A phenylalanine in a loop near the end of the chain is the landmark of this site, where aromatic and aliphatic side chains lie among charged ones. The target is a ChrR-like cupin domain-containing protein from Rhodobacterales, and its partner is a 63-residue helical minibinder. All structures and binding outcomes here are computed, and none is measured at the bench.

Target sequence: MKKPLAITLLLMAGAAIAETTDIQLLSTDDLDWTQTSEGVAFAALKGDRFAEPYQAMVRLPAGTVSPPHVKTANMYGVLLQGEMIHYAINEDPETVRKIGPGSFYAIAGGLAHTSACVSETPCLAYLYQDGAFDFNLISN

Starting binder: VSEALLEVFEKFIKDEDKNGEYKKHSKAYKKLFEKNEDYFEKYLKKNGAEALIKLLDYILFFV

The predicted pose of the binder on its target:
């Protein structure tokens, strides 16, 4: 009878270290994915991307290449799957270093650039912008 | 905005907004499309309406 009381006290001590109420845990399957017919997919994480700094997940089909463009805010990414290049419009894409999973990248707001998923498999990235989402496409 | 370009935008919304993304955020996307109107008009003239519709679907989530 004394041994069960000791076990009960140990379990109660463990339960007292319960997690906080402000923890958010989202698996890939919990994300609210919106996908285009071209296969580009986006899932919002934090913030309203049209009004404020925001975080998101983006998945790009293999071989996806953006048009040349400018974003107003700084873009920061962590590549999770695939391989990417990012280059200014005056750079030769064949000379640009490829980045793989675990890589960080930053693209300054106002820099005209192109981004590409250059792996044979899809690219997946976490993205942060320190301002609202936009794009300014560059005419020929 | 030319009538040709406006017709393409209306067709895009009718046919390609399958997840309701444009509808949910239509005011914000209209601003972005207007900001790029000259680009889209040139693209339409060079490549045709079907190519522009594919481009619009593609650019919703630029990295």

The landmark is target F135, approached by binder helices 2 and 3. Each mutant is compared with the parent sequence, the best design so far.

## Mutant 1

Q: What follows from A to D at position 28, L to G at 32 and Y to G at 39?

A: Predicted affinity falls sharply, and no reliable pose emerges. These helix 2 residues lay against target F50, F133 to F135, and L137 to S139, respectively. Lost nonpolar surface and glycine's poor helix propensity may both contribute.

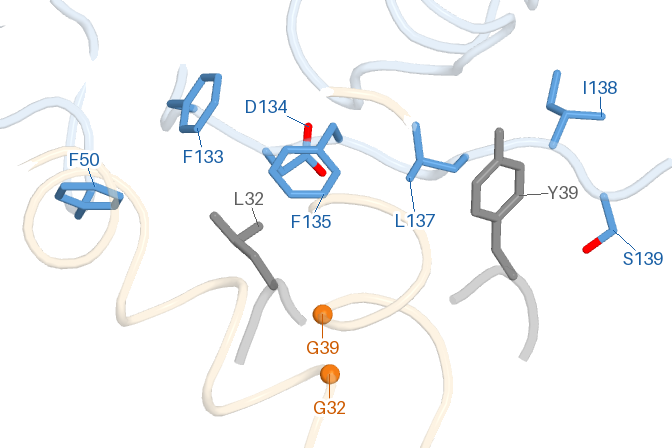
L to G at 32 and Y to G at 39, overlaid on the parent pose near target F133 to F135 and L137 to S139, with old side chains gray, new ones orange and target residues blue. In every panel, a dashed line is a polar contact in that particular model; some don't hold up in repeat predictions, and the text doesn't count them.

## Mutant 2

Q: What about E to T at position 16, in helix 1?

A: The calculation disfavors it. Binder E16 only grazed target S37, and threonine makes no lasting contact. Binder Y58 also loses packing on target V65, but these small changes hardly explain the result.

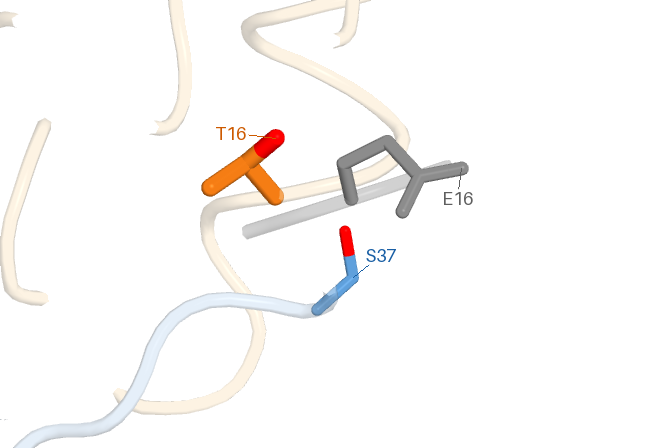
E to T at 16, near target S37.

## Mutant 3

Q: How do N to R at position 36, Y to L at 39 and F to G at 62 fare?

A: They are strongly disfavored by the calculation, which cannot place the binder confidently. Binder N36 had hydrogen-bonded to the backbone of target F135 and L137, a job arginine may be too long for. Rings also disappear at the other positions, so the cause stays open.

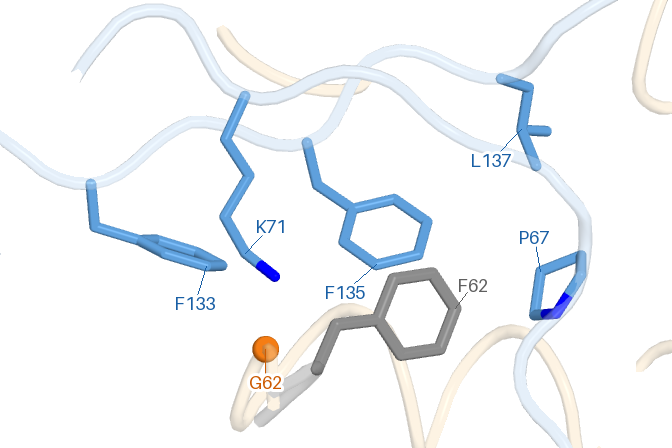
F to G at 62, near target K71, F133 and F135.

## Mutant 4

Q: Suppose we take A to L at position 28, L to M at 60 and V to L at 63?

A: Predicted affinity falls. Binder position 28 stays on target F50, and M60 gains a backbone hydrogen bond to target R49. The terminal residue leaves target V58 and L127 for target L60, H69 and K71, suggesting leucine fits valine's spot poorly.

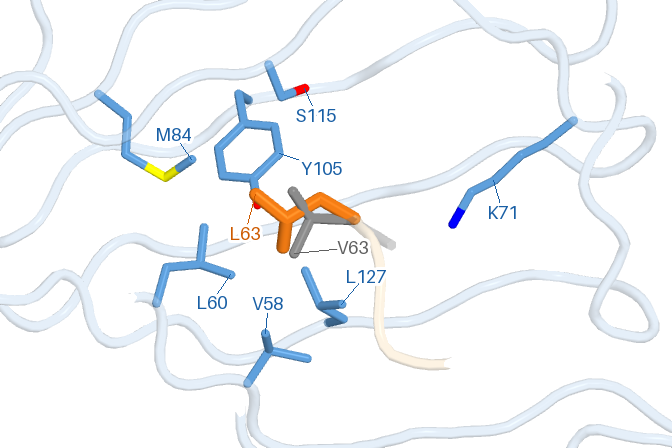
V to L at 63, among target V58, L60, K71 and L127.

## Mutant 5

Q: What comes of E to R at position 16, H to K at 25 and Y to F at 29?

A: Predicted affinity holds about level. Binder K25 gains a salt bridge to target D48, while F29 loses the hydrogen bond to target R49, perhaps an even trade. Both still touch target F50, and binder R16 finds no steady partner.

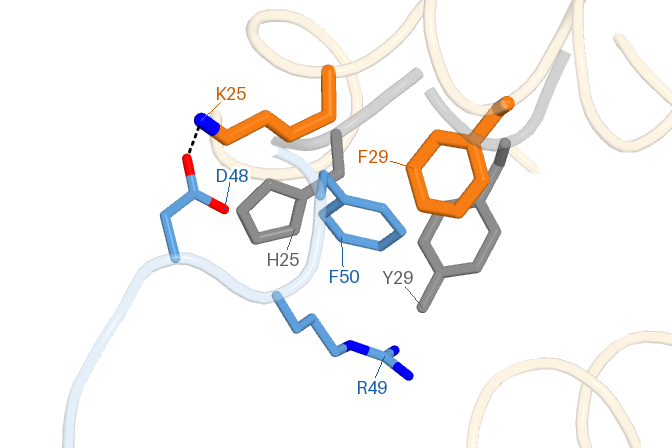
H to K at 25 and Y to F at 29, beside target D48, R49 and F50.

## Mutant 6

Q: And Y to F at position 39, Y to R at 58 and L to E at 60?

A: The calculation has no real preference. Binder F39 keeps tyrosine's contacts, suggesting the hydroxyl is dispensable. Binder R58 retains a hydrogen bond to the target V65 backbone but loses packing, possibly offset by binder E60 pairing with target R49.

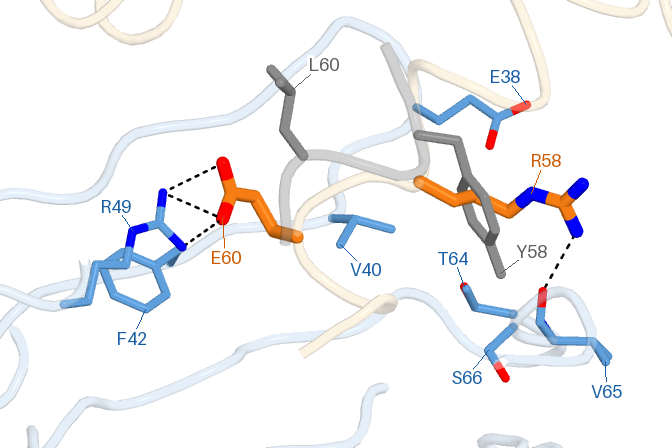
Y to R at 58 and L to E at 60, near target V40, R49 and V65.

## Mutant 7

Q: What does L to F at position 55, in helix 3, do?

A: Predicted affinity rises, and this becomes the parent sequence. Leucine scarcely reached target P67, whereas phenylalanine rests against it, plausibly because aromatic faces suit proline rings. Binder D57 also gains a backbone hydrogen bond to target T36 and escapes the like charge of target E38.

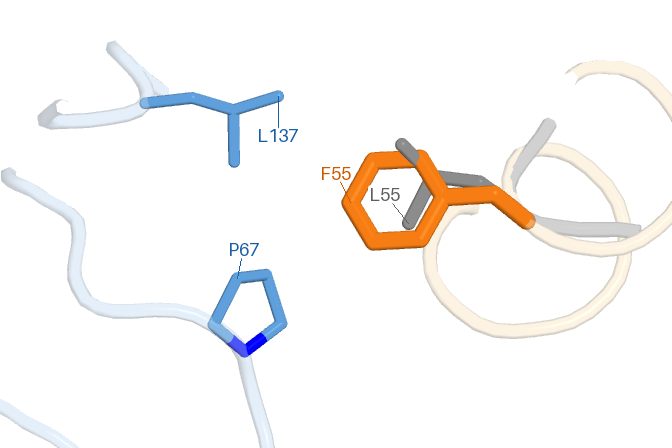
L to F at 55, beside target P67 and L137.

## Mutant 8

Q: How is L to I at position 32 received?

A: It is disfavored by the calculation. Isoleucine keeps target F133 but loses D134, and the new bond from binder D57 to target T36 goes. Branching near the backbone may fit poorly in these surroundings.

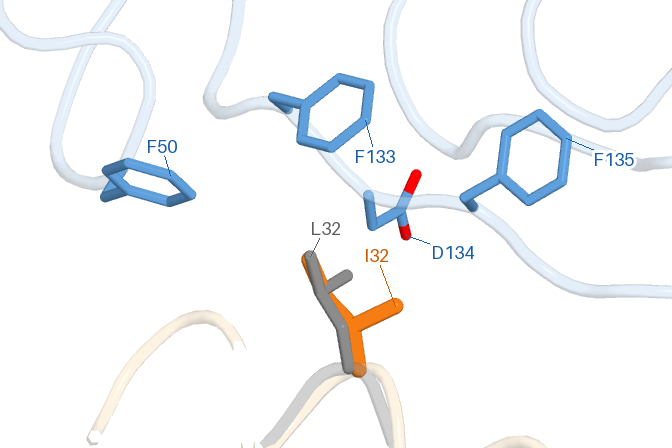
L to I at 32, near target F133 and D134.

## Mutant 9

Q: What if L to I at position 32 comes with Y to I at 29 and F to L at 40?

A: The calculation favors the trio, and the parent sequence takes all three. Binder I32 now spans target F50, F133 and D134. Binder I29 keeps target F50 without bonding to R49, and binder L40 only brushes target L137. Since I32 alone was disfavored, its value seems to depend on its companions.

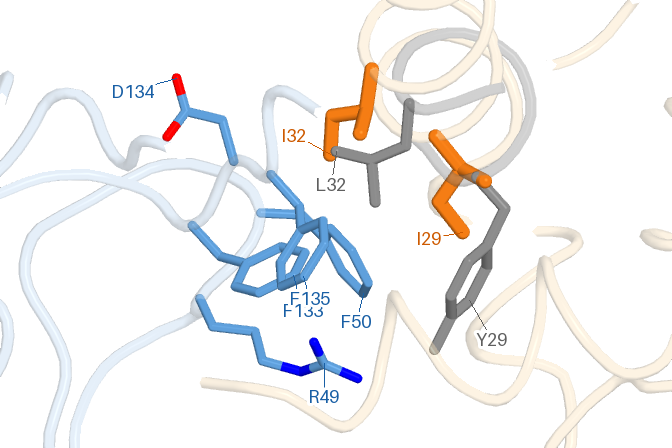
Y to I at 29 and L to I at 32, around target F50 and F133.

## Mutant 10

Q: Where do I to L at position 32, K to L at 35 and Y to L at 39 lead?

A: Predicted affinity drops steeply. The pose shifts, with binder L32 leaving target F50, F133 and D134 for F135. Binder L35 meets target D134, a poor partner for a hydrocarbon, while L39 still lies along target L137 and I138. No single mutation can be blamed.

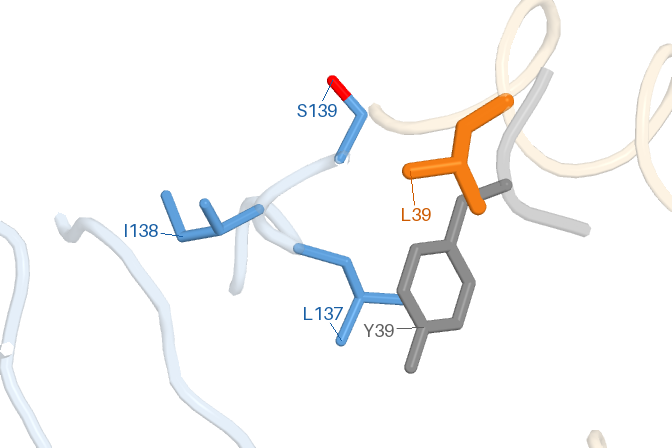
Y to L at 39, along target L137, I138 and S139.

## Mutant 11

Q: What happens with I to Q at position 32?

A: The calculation strongly disfavors it. Glutamine hydrogen-bonds to the target F135 backbone but abandons target F50 and F133, and binder F62 loses target P67 and F135. New polar bonds apparently cannot replace this nonpolar packing.

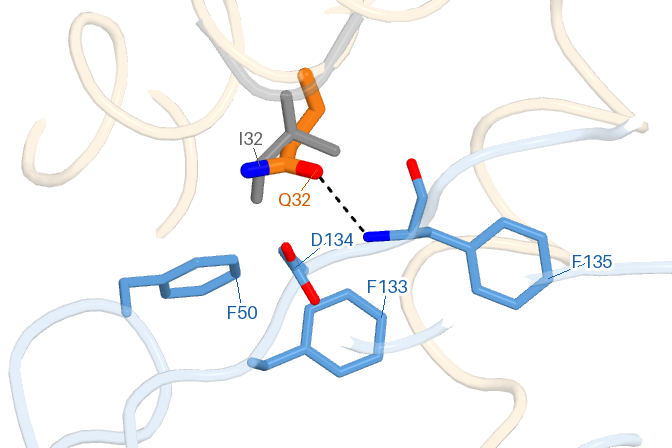
I to Q at 32, among target F50 and F133 to F135.

## Mutant 12

Q: Consider K to L at position 54, F to W at 55 and L to E at 60: what results?

A: A large fall in predicted affinity. Binder L54 has no steady contact, and W55 keeps target P67 and L137. Binder E60 loses leucine's packing on target F133 and backbone bond to R49. Unlike in mutant 6, it forms no salt bridge, which may contribute.

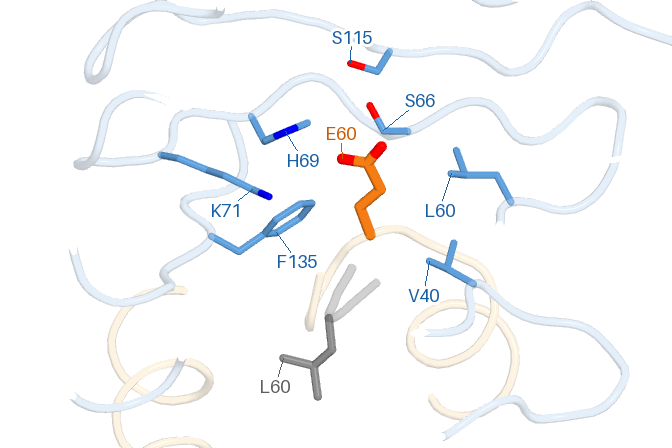
L to E at 60, with the old binder overlaid on the new pose, near target V40, K71 and F135.

## Mutant 13

Q: What is the effect of N to D at position 19?

A: Predicted affinity is essentially unchanged. Neither side chain holds onto the target from this binder loop, so the added charge probably goes unnoticed.

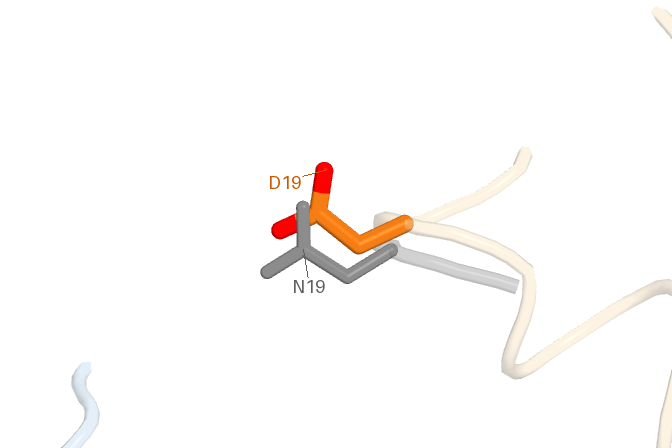
N to D at 19, with no target residue close enough to draw.

## Mutant 14

Q: How about Y to F at position 58?

A: The calculation rates it about equal. The ring stays on target V40 and exchanges target E38 for T64, so the hydroxyl seems to add little.

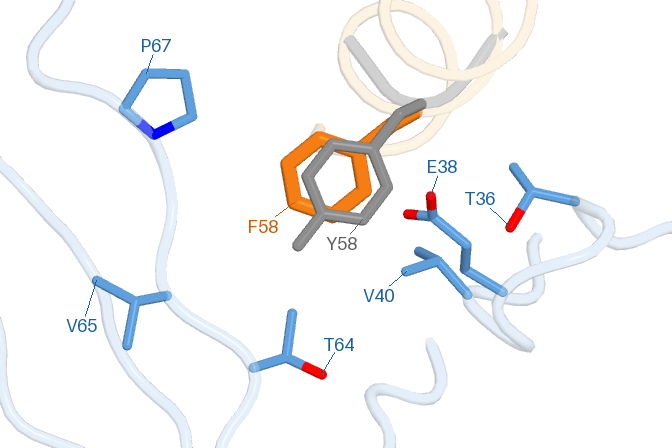
Y to F at 58, near target E38, V40 and T64.

## Mutant 15

Q: What do D to I at position 15, H to N at 25 and V to P at 63 bring?

A: Predicted affinity falls. Binder position 15 stays out of contact, but N25 loses histidine's hydrogen bond to target D48. Binder P63 keeps target V58 and L127 while giving up F42, R49, Y54 and F133. Either loss could matter.

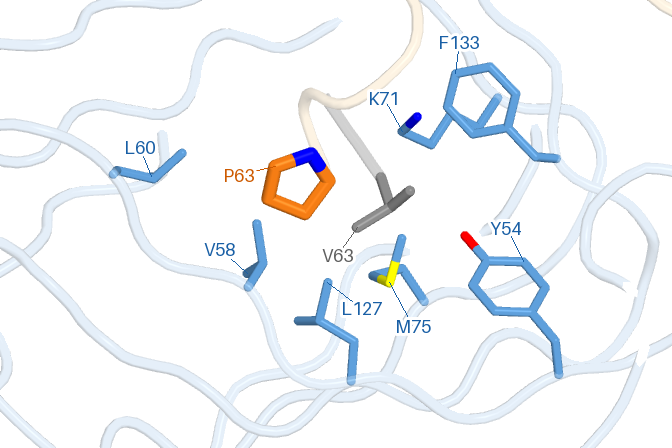
V to P at 63, among target Y54, V58, L127 and F133.

## Mutant 16

Q: What if H to N at position 25 and V to P at 63 accompany S to K at 26?

A: This mutant is disfavored by the calculation. Binder position 26 has no lasting contact before or after, and the same losses recur at 25 and 63. That points to the shared mutations without separating them.

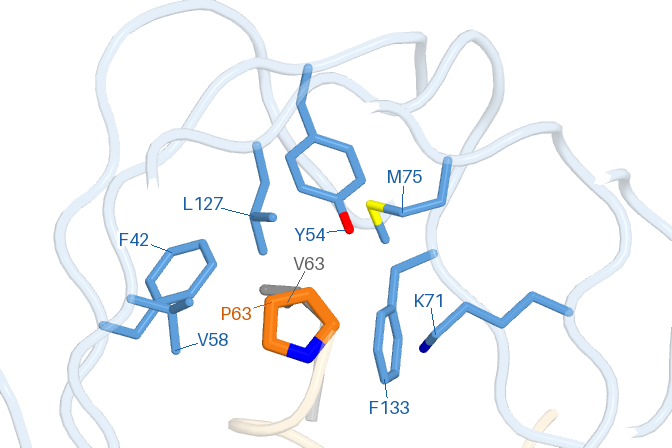
V to P at 63, near target F42, Y54, V58 and L127.

## What the target wants

The best design is mutant 9, with predicted affinity far above the start and a confidently modelled interface. It carries Y to I at position 29, L to I at 32, F to L at 40 and L to F at 55.

Final binder: VSEALLEVFEKFIKDEDKNGEYKKHSKAIKKIFEKNEDYLEKYLKKNGAEALIKFLDYILFFV

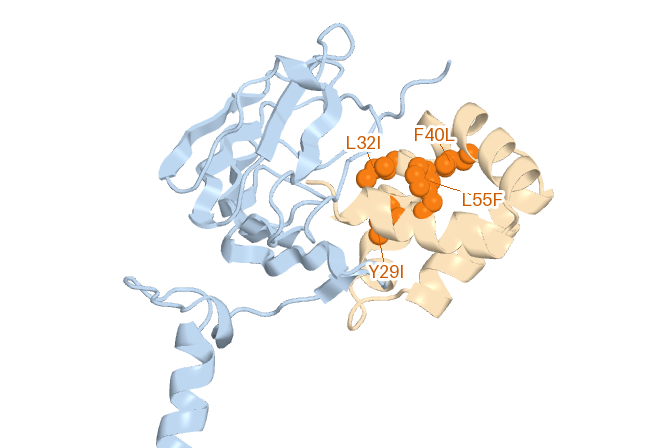
The final complex, with target pale blue, binder pale orange and side chains changed from the start as orange spheres.

On binder helix 2, the predictions favor nonpolar packing at 32 against target F50 and F133, with isoleucine preferred only alongside I29 and L40. They support keeping binder N36 for the target backbone, a ring at 39 along target L137, and a hydrogen-bond donor at 25 that reaches target D48, though none of these is tested alone.

From helix 3 onward, they favor phenylalanine at 55 against target P67 and accept either tyrosine or phenylalanine at 58. In the final model, binder I59, L60, F61, F62 and V63 supply a broad hydrophobic surface, with valine nestled among target F42, Y54, V58 and L127.

The predictions argue against glutamine at 32 and threonine at 16 and, less directly, against glycine at interface positions and leucine or proline at 63.